The binder in this study covered a patch of a HicA family toxin, the toxin half of a type II toxin-antitoxin system. The patch was built from two helices and the loops beside them, and it was strongly acidic: several glutamates and aspartates faced the binder, interrupted by a few greasy side chains, one lysine and one arginine. HicA toxins typically cleave RNA and are held in check by a partner antitoxin, HicB.

Target, HicA family toxin (possibly one domain of it): MSVNPLKNVSLKECRRFLLKVGCQNKRTTGGHEHWTRSDLLRPITIQTHIDPVPERIMKQIIKALEIDRDEFLEIMKSL

Starting binder, a nanobody: QVQLQESGGGLVQPGGSLRLSCAASGTGSKLYSAGWYRQAPGKERELVASISRKGRAKYAESVEGRFTISRDNVKNTLYLQMNSLKPEDTAMYYCRDFTGNSWGQGTQVTVSS

The two are predicted to dock like this:
């Protein structure tokens, strides 16, 4: 059994993850950061004032990146 | 940490086929979600095809129906089968591991008579 890697992900950790997987912060508007990568249909958006990032948002992020939980855990361990 | 090595490029006539390979190596060298990009002279690098670890593929419109991305998770290798090649497919082709944000050095594909 592994710890739920999507719980208690800090905003700082989430940004490091997005950089690690090749996303770029293109725009910050109204308390939201918009992160892009060329294969994504729409930007990944995170709120700059919510820390830690809610689990449901982390689920949405990894789904958009087509990364499963085990893959996410391995990436986070490499940060 | 992931090292990527492309191969399989070359000179081919219009209508021809090539199969590109990308071998991933290095400590902890598991290839996750990955893709093929290409860059023609004077143009930006563009995504051609991507594939999730589970095998779900996506394609640029310009290559759909002609190119097939695939993977071998045992060999840790990514493939791009390119059929019905056109002069506009001429480019340096790069593989990318999205998870490690790693790029290979590229392999040249040239389509000309």
């Amino acid at each position: 059994m592994s710890v739920n890697p999507l719980k208690n992900v800090s905003l700082k950790e989430c940004r490091r993850f997005l950089l690690k997987v090749g996303c770029q912060n293109k725009r910050t508007t109204g308390g939201h950061e918009h992160w892009t990568r060329s294969d994504l249909l729409r930007p990944i958006t995170i709120q700059t004032h919510i820390d830690p990032v809610p689990e449901r948002i982390m689920k949405q992020i990894i789904k958009a990146l087509e990364i499963d939980r085990d893959e996410f855990l391995e990436i986070m361990k490499s940060l | 940490q992931v090292q990527l090595q492309e191969s399989g490029g070359g000179l081919v006539q219009p209508g021809g086929s090539l199969r590109l390979s990308c071998a991933a190596s290095g400590t902890g060298s598991k290839l996750y979600s990955a893709g093929w990009y290409r860059q023609a002279p004077g143009k930006e690098r563009e995504l051609v095809a991507s594939i999730s670890r589970k095998g779900r593929a996506k394609y640029a419109e310009s290559v759909e129906g002609r190119f097939t991305i695939s993977r071998d998770n045992v060999k840790n290798t990514l493939y791009l089968q390119m059929n019905s090649l056109k002069p506009e497919d001429t480019a340096m082709y790069y593989c990318r591991d999205f998870t490690g944000n790693s790029w290979g050095q590229g392999t040249q594909v040239t389509v000309s008579s």

Residues were numbered sequentially along each chain as shown, not by an antibody scheme. Every structure and every binding outcome described here was computed; none was measured in a laboratory.

On the target, the helices contributed Leu19, Lys20, Val21, Glu71, Glu74 and Ile75, and the loops contributed Gly22, Arg37, Ser38, Asp39, Leu41, Glu66, Ile67 and Asp68. In the starting model, binder Lys30 and Tyr32 in CDR1 met target Glu74, and Tyr32 also touched Glu71. In CDR2, Ser52, Arg56 and Lys58 gathered around target Glu66. In CDR3, Phe98 lay against target Arg37 and Asp39, while Thr99 met Ile75. Framework residues Tyr37 and Leu47 reached target Ser38 and Asp39. Each trial below was compared with the parent, the best design up to that point.

Trial 1 introduced Ser33Asn in CDR1. The binder with this substitution was predicted to perform about as well as the parent, which was retained. Ser33 had made only glancing contact with target Leu65, Glu66, Ile67 and Glu71. Asn33 hydrogen-bonded to the backbone of Leu65, and binder Lys54 gained a salt bridge with Asp68. The contacts did not explain why these additions brought no predicted benefit.

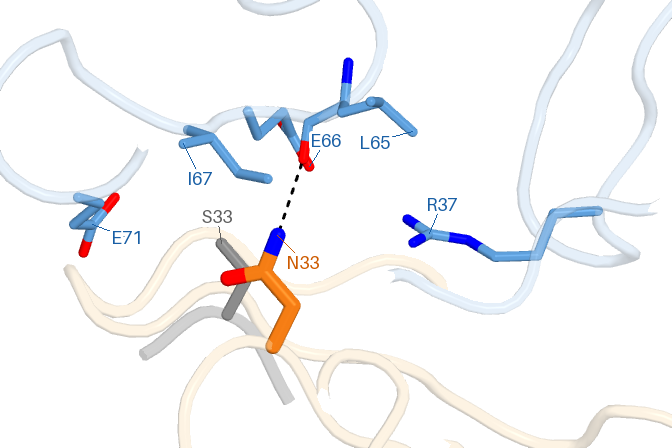
Close-up of Ser33Asn, with the old side chain in gray, the new one in orange and target residues Arg37, Leu65, Glu66, Ile67 and Glu71 in blue. Dashes in these pictures mark polar contacts in a single prediction; a bond that most other predictions lack is treated as absent in the text.

Trial 2 looked at Arg56Pro in CDR2. The predicted call was essentially no effect on binding, and the parent stayed. Arg56 had formed a salt bridge with target Glu66, whereas Pro56 held no lasting contact. Lys58 also paired with Glu66 in the parent, so the lost charge may have been partly redundant.

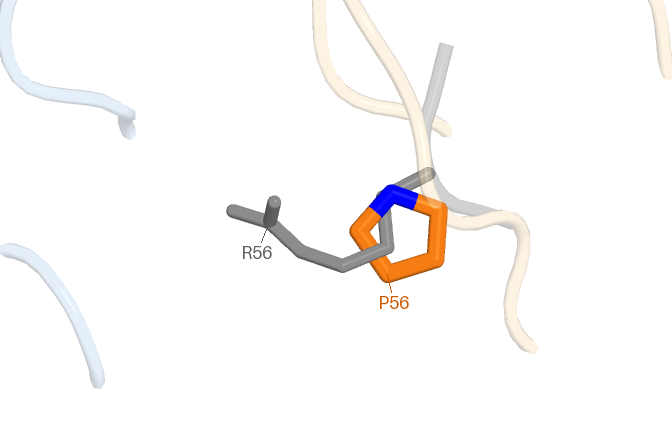
Close-up of Arg56Pro, with the old binder laid onto the new pose and no target residue close enough to be drawn.

Trial 3 tested Arg96Leu in CDR3. In this variant, recognition of the target was predicted to be about equal to that of the parent, which was kept. Arg96 had only brushed target Gly22 and Ser38, and Leu96 made no steady contact. There was probably little interaction to lose.

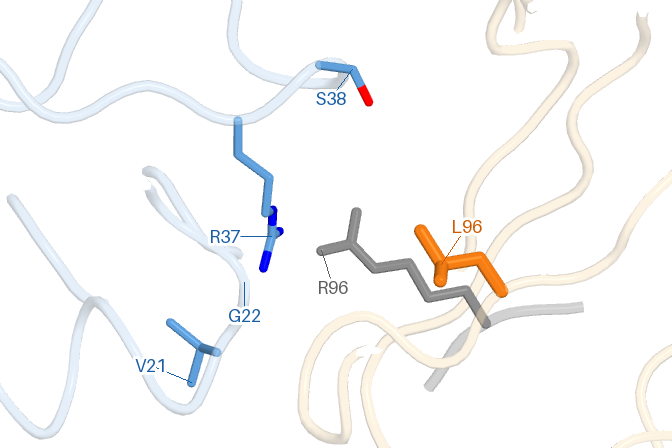
Close-up of Arg96Leu, with target residues Val21, Gly22, Arg37 and Ser38.

Trial 4 introduced Phe98Arg in CDR3. The binder with this substitution was predicted to underperform the parent, which remained in place. Phe98 had rested against target Arg37 and Asp39; the model could not place Arg98 reliably. Repulsion between the new positive charge and Arg37 may have contributed.

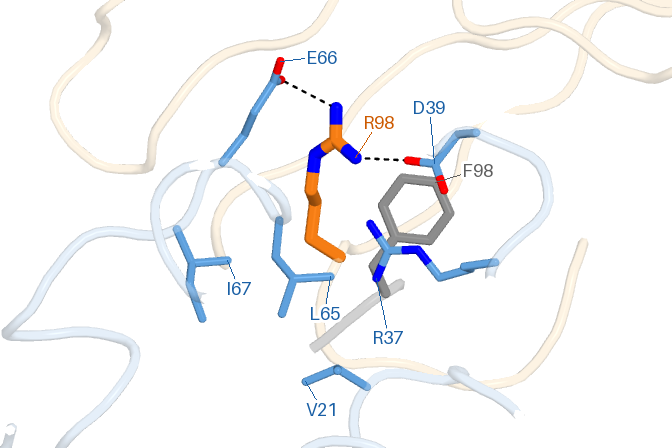
Close-up of Phe98Arg, with target residues Val21, Arg37, Asp39, Leu65, Glu66 and Ile67.

Trial 5 looked at two substitutions together, Ser33Glu in CDR1 and Gly100Val in CDR3. The predicted call was reduced binding, and neither was carried forward. Ser33 had sat lightly among Leu65, Glu66, Ile67 and Glu71 of the target, and Gly100 had just reached Lys20. Neither replacement could be positioned with confidence. Glu33 probably met repulsion from Glu66 and Glu71, but the share due to Val100 was not separated.

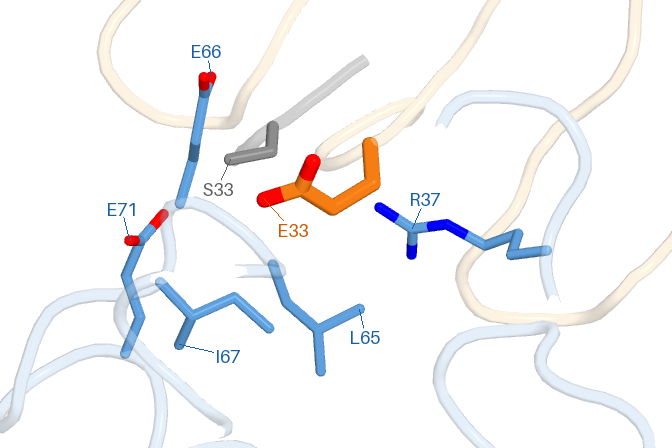
Close-up of Ser33Glu, with target residues Arg37, Leu65, Glu66, Ile67 and Glu71.

Trial 6 tested Arg96Val in CDR3. In this variant, recognition was predicted to be about the same as in the parent, which stayed. The slight contacts of Arg96 with target Gly22 and Ser38 gave way to no steady contact from Val96. As with leucine, the position seemed to contribute little.

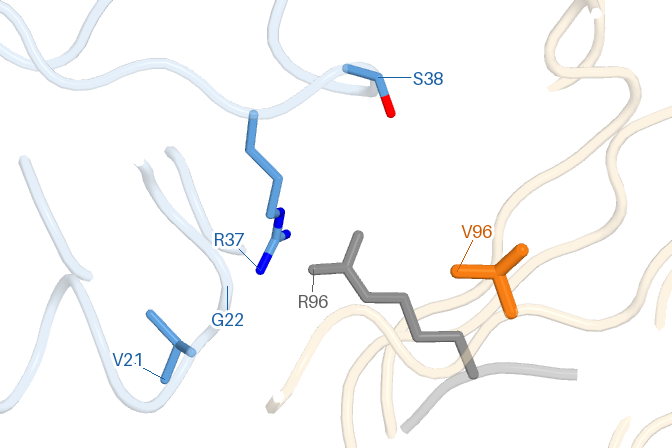
Close-up of Arg96Val, with target residues Val21, Gly22, Arg37 and Ser38.

Trial 7 introduced Ser52Asp in CDR2. The binder with this substitution was predicted to bind less well than the parent, which was retained. Ser52 had lain against target Glu66, and no dependable placement emerged for Asp52. Two negative charges in close quarters would be expected to repel each other.

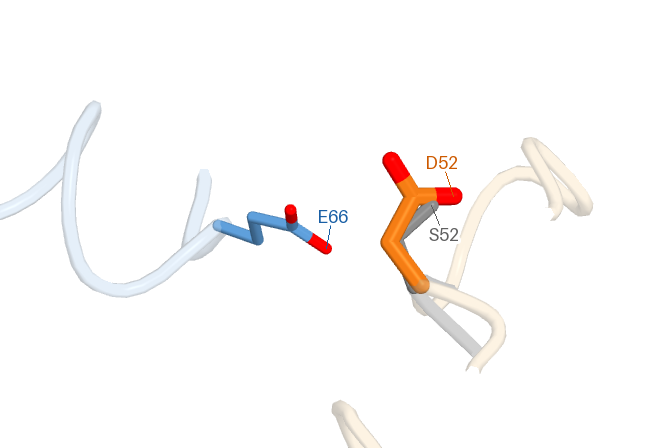
Close-up of Ser52Asp, with target residue Glu66.

Trial 8 looked at Tyr32Arg in CDR1 together with Lys58Arg in CDR2. The predicted call was enhanced binding, and both substitutions entered the new parent. Tyr32 had contacted target Glu71 and Glu74, with a hydrogen bond to Glu74; Arg32 instead formed a salt bridge with Glu71. Lys58 had paired with Glu66; Arg58 hydrogen-bonded to the backbone of Asp39 and lay against Leu41. Elsewhere, Ser33 gained a hydrogen bond to Asp39, the backbone of Arg53 one to Glu66, and Thr99 a contact with Val21. Leu47 lost its contact with Asp39, and Arg56 its salt bridge with Glu66. Arginine's positive charge suited this acidic surface, but the trial could not divide the credit.

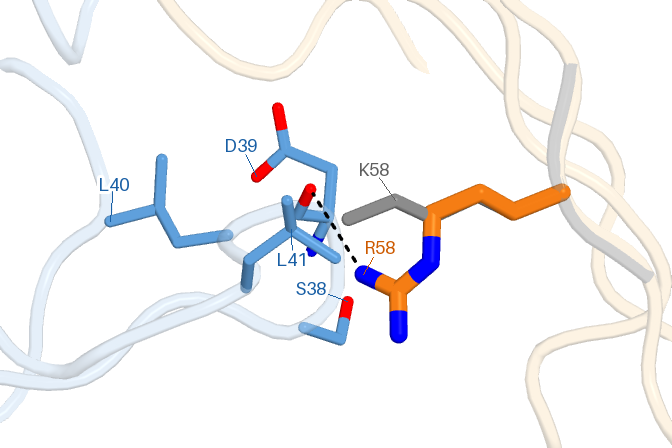
Close-up of Lys58Arg, with the old binder laid onto the new pose and target residues Ser38, Asp39, Leu40 and Leu41.

Trial 9 tested Arg53Phe in CDR2. In this variant, recognition was predicted to be poorer than in the parent, which stayed. Arg53 had rested on target Glu66 and formed a salt bridge with Glu71, while its backbone hydrogen-bonded to Glu66. Phe53 kept only the backbone bond, and Thr99 lost its contacts with Val21 and Arg37. The missing positive charge was a likely cost.

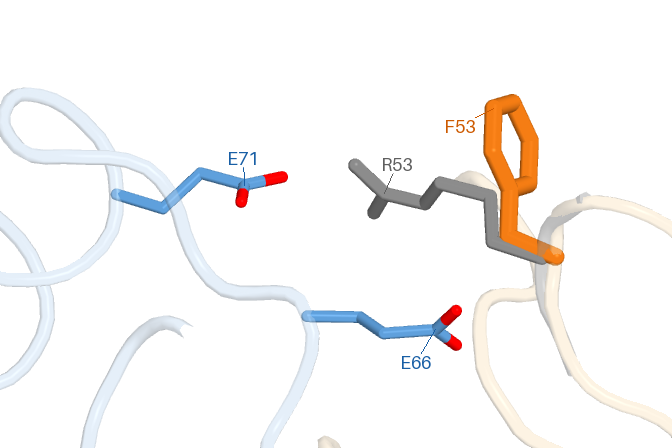
Close-up of Arg53Phe, with target residues Glu66 and Glu71.

Trial 10 introduced Gly100Trp in CDR3. The binder with this substitution was predicted to outbind the parent by a large margin, and it became the new parent. Gly100 had made no steady contact; Trp100 covered target Glu71, Glu74 and Ile75. Leu47 regained Asp39, Arg53 added a salt bridge with Asp68, and the Asn101 side chain hydrogen-bonded to the backbone of Lys20. Ser33 lost its bond to Asp39, and Thr99 its contacts with Val21 and Arg37. The broad aromatic side chain probably supplied surface that glycine lacked.

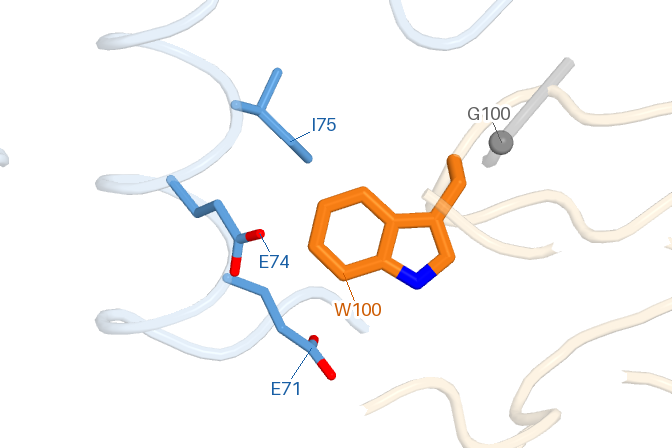
Close-up of Gly100Trp, with target residues Glu71, Glu74 and Ile75.

Trial 11 looked at Ser52Gly in CDR2 and Phe98Asn in CDR3 together. The predicted call was almost no change in binding, and the parent was kept. Residue 52 touched target Glu66 only lightly before and after. Asn98 retained the backbone hydrogen bond to Arg37 and the contact with that residue, and exchanged packing against Asp39 for a hydrogen bond to it. Arg32 gained a salt bridge with Asp68, but Arg96 came near the like-charged Arg37, Leu47 left Asp39 and Trp100 left Glu71. These mixed changes may have offset one another.

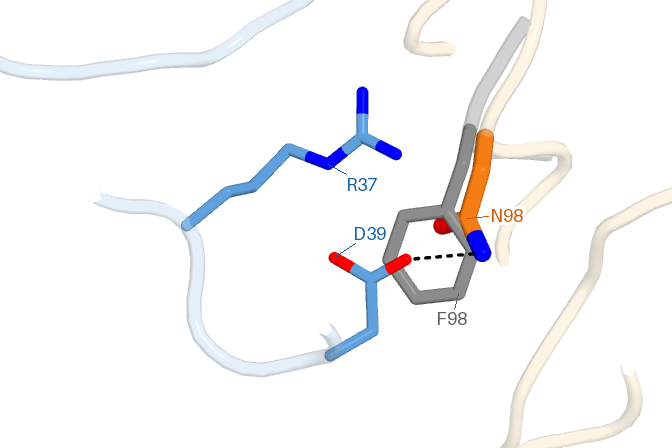
Close-up of Phe98Asn, with target residues Arg37 and Asp39.

Trial 12 tested Ser33Asn again, now in the improved parent. In this variant, recognition was predicted to be far poorer than in the parent, which remained. Ser33 had grazed target Leu65 and Glu66; Asn33 hydrogen-bonded to Glu66 and lay against it. In exchange, Arg53 lost both its backbone hydrogen bond to Glu66 and its packing there, and Trp100 lost Glu71. The larger side chain may have displaced better contacts.

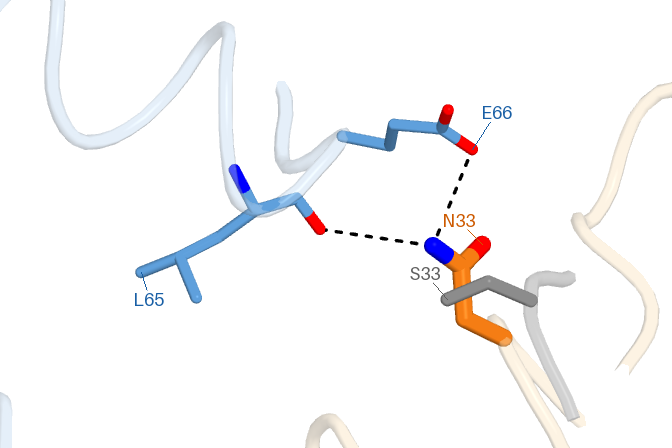
Close-up of Ser33Asn in the later parent, with target residues Leu65 and Glu66.

Trial 13 introduced Ser33Leu at the same CDR1 position. The binder with this substitution was predicted to fall far short of the parent, which was retained. Leu33 settled against target Glu66, where Ser33 had made only light contact, and Arg53 again lost its backbone bond to Glu66 and its packing there. Bulk at position 33 was a plausible cause, and a greasy side chain offered the glutamate's charge nothing.

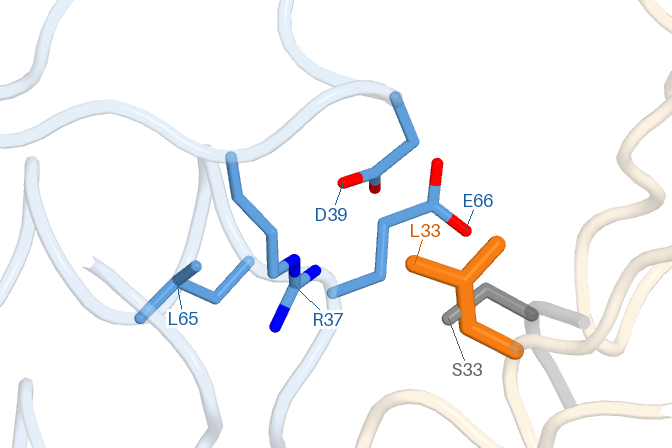
Close-up of Ser33Leu, with target residues Arg37, Asp39, Leu65 and Glu66.

Trial 14 looked at Phe98Asn on its own. The predicted call was a severe loss of binding, and the parent stayed. Asn98 kept its backbone bond to target Arg37 and its contact there, and hydrogen-bonded to Asp39 in place of the packing made by Phe98. Arg96 approached the like-charged Arg37, and Trp100 lost Glu71. The contacts did not explain why the same substitution had been tolerated alongside Ser52Gly.

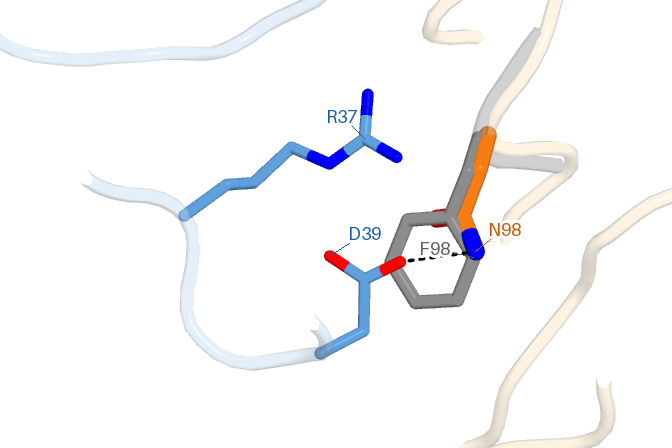
Close-up of Phe98Asn alone, with target residues Arg37 and Asp39.

Trial 15 tested Ser52Asn in CDR2. In this variant, recognition was predicted to be about equal to that of the parent, which was kept. Ser52 had scarcely met target Glu66, while Asn52 lay firmly against it. Asparagine, being uncharged, probably avoided the repulsion expected of aspartate, but the extra contact brought no predicted gain.

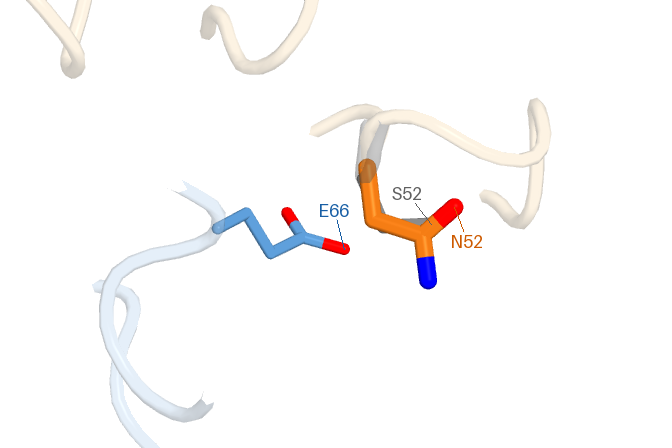
Close-up of Ser52Asn, with target residue Glu66.

Trial 16 introduced Arg32Lys in CDR1 and Asn101Tyr in CDR3. The binder with both substitutions was predicted to underperform the parent badly, and neither was carried forward. Arg32 had formed a salt bridge with target Glu71; Lys32 merely lay against Glu74. Asn101 had bonded to the backbone of Lys20 and touched Val21, whereas Tyr101 moved to Ser78. The whole binder shifted, costing Leu47 its contact with Ser38, and Arg53 its side-chain bond to the Glu66 backbone and its salt bridge with Glu71. The two substitutions could not be judged separately.

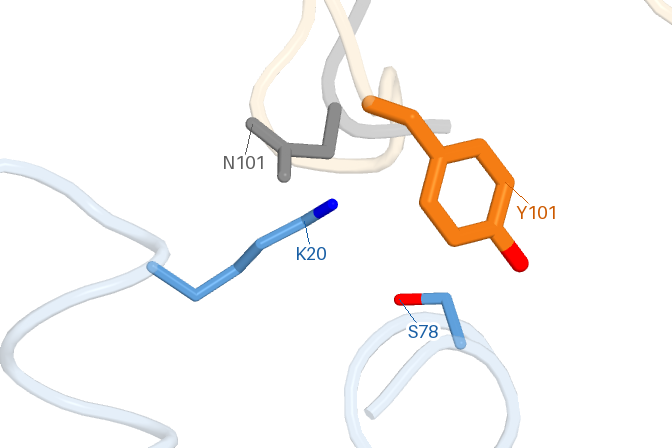
Close-up of Asn101Tyr, with the old binder laid onto the new pose and target residues Lys20 and Ser78.

Trial 17 looked at Arg53Thr in CDR2. The predicted call was reduced binding, and the parent remained. Thr53 kept the backbone hydrogen bond to target Glu66, and its side chain bonded to and rested on that residue. It lost the salt bridges Arg53 had made with Asp68 and Glu71. Arg32 gained a bond to the Glu66 backbone, while Leu47 lost Asp39. A short neutral side chain probably could not replace the charge pairing.

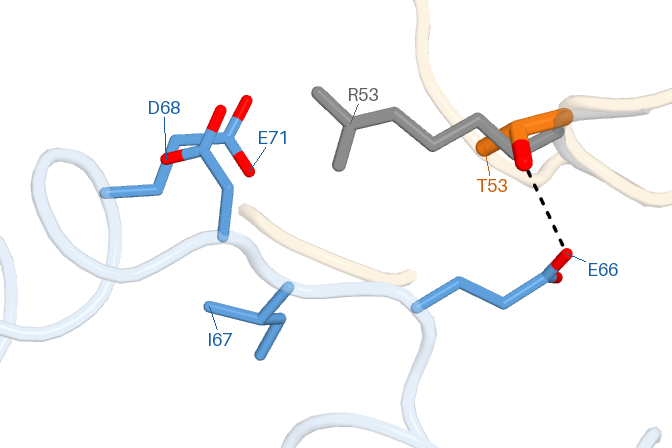
Close-up of Arg53Thr, with target residues Glu66, Ile67, Asp68 and Glu71.

Trial 18 tested Gly28His in CDR1. In this variant, recognition was predicted to improve over the parent, and the substitution was carried forward. Gly28 had made no steady contact, whereas His28 hydrogen-bonded to target Glu74 and lay against it. A polar ring that can carry positive charge would suit an acidic neighbor.

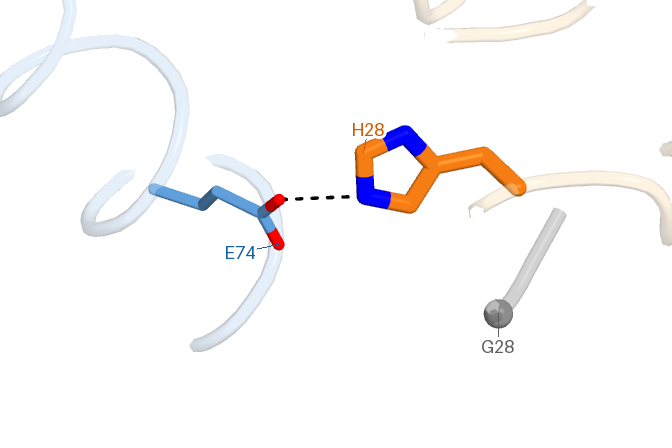
Close-up of Gly28His, with target residue Glu74.

Trial 19 introduced Ser33Ala in CDR1 and Arg53Leu in CDR2. The binder with both substitutions was predicted to bind less well than the parent, which was retained. Ser33 had hydrogen-bonded to target Glu66, and Ala33 only skimmed it. Leu53 kept the backbone bond and packing at Glu66 but lost the side-chain bond to that residue's backbone and the salt bridges with Asp68 and Glu71. Arg32 gained packing on Glu71 and Thr99 on Ile67, while Leu47 lost Asp39. Lost polar and charged contacts probably outweighed these gains, though the two substitutions were not separated.

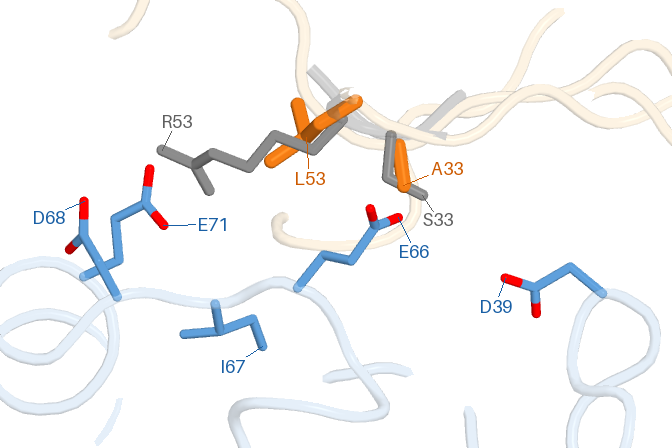
Close-up of Arg53Leu and Ser33Ala, with target residues Asp39, Glu66, Ile67, Asp68 and Glu71.

The best design overall was therefore the one from trial 18, carrying Gly28His, Tyr32Arg, Lys58Arg and Gly100Trp. It was predicted to bind far better than the starting design, and its interface was modelled with confidence.

Final binder: QVQLQESGGGLVQPGGSLRLSCAASGTHSKLRSAGWYRQAPGKERELVASISRKGRARYAESVEGRFTISRDNVKNTLYLQMNSLKPEDTAMYYCRDFTWNSWGQGTQVTVSS

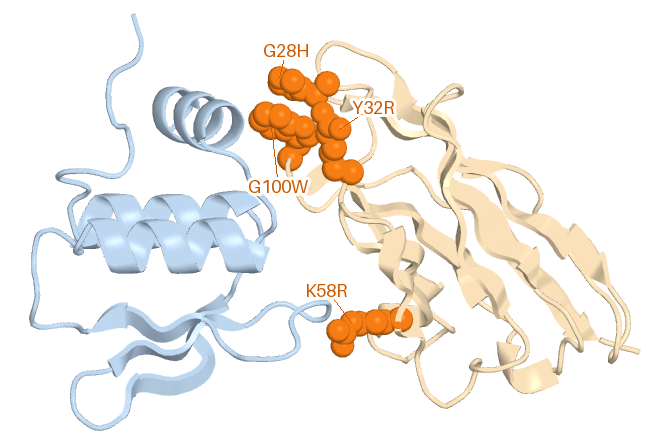
The whole final complex, with the target in pale blue, the binder in pale orange and the side chains that differ from the start as orange spheres.

For this target, the predictions favored positive or polar side chains facing the acidic patch, joined by a broad aromatic one. Position 100 gave the clearest lesson: tryptophan covered Glu71, Glu74 and Ile75, and its large predicted gain came from a single substitution. Histidine at position 28 added a favorable partner for Glu74. Arginine at position 53 deserved to be kept, since phenylalanine and threonine each weakened predicted binding and both lost its salt bridges. Arginines at positions 32 and 58 were favored as a pair, without showing which mattered more.

Position 33 favored a small serine: asparagine was neutral in the first parent but, like leucine, strongly unfavorable in the later one. At position 98, phenylalanine was the safer choice, although asparagine's penalty disappeared in combination with Ser52Gly. Asn101 was also worth retaining for its contacts with Lys20 and Val21, though its replacement was tried only alongside another substitution. Position 52 accepted asparagine but not aspartate, and positions 56 and 96 looked tolerant, at least in the starting design. The main things to avoid were acidic side chains facing Glu66 and Glu71, bulk at position 33, and the loss of arginine at position 53.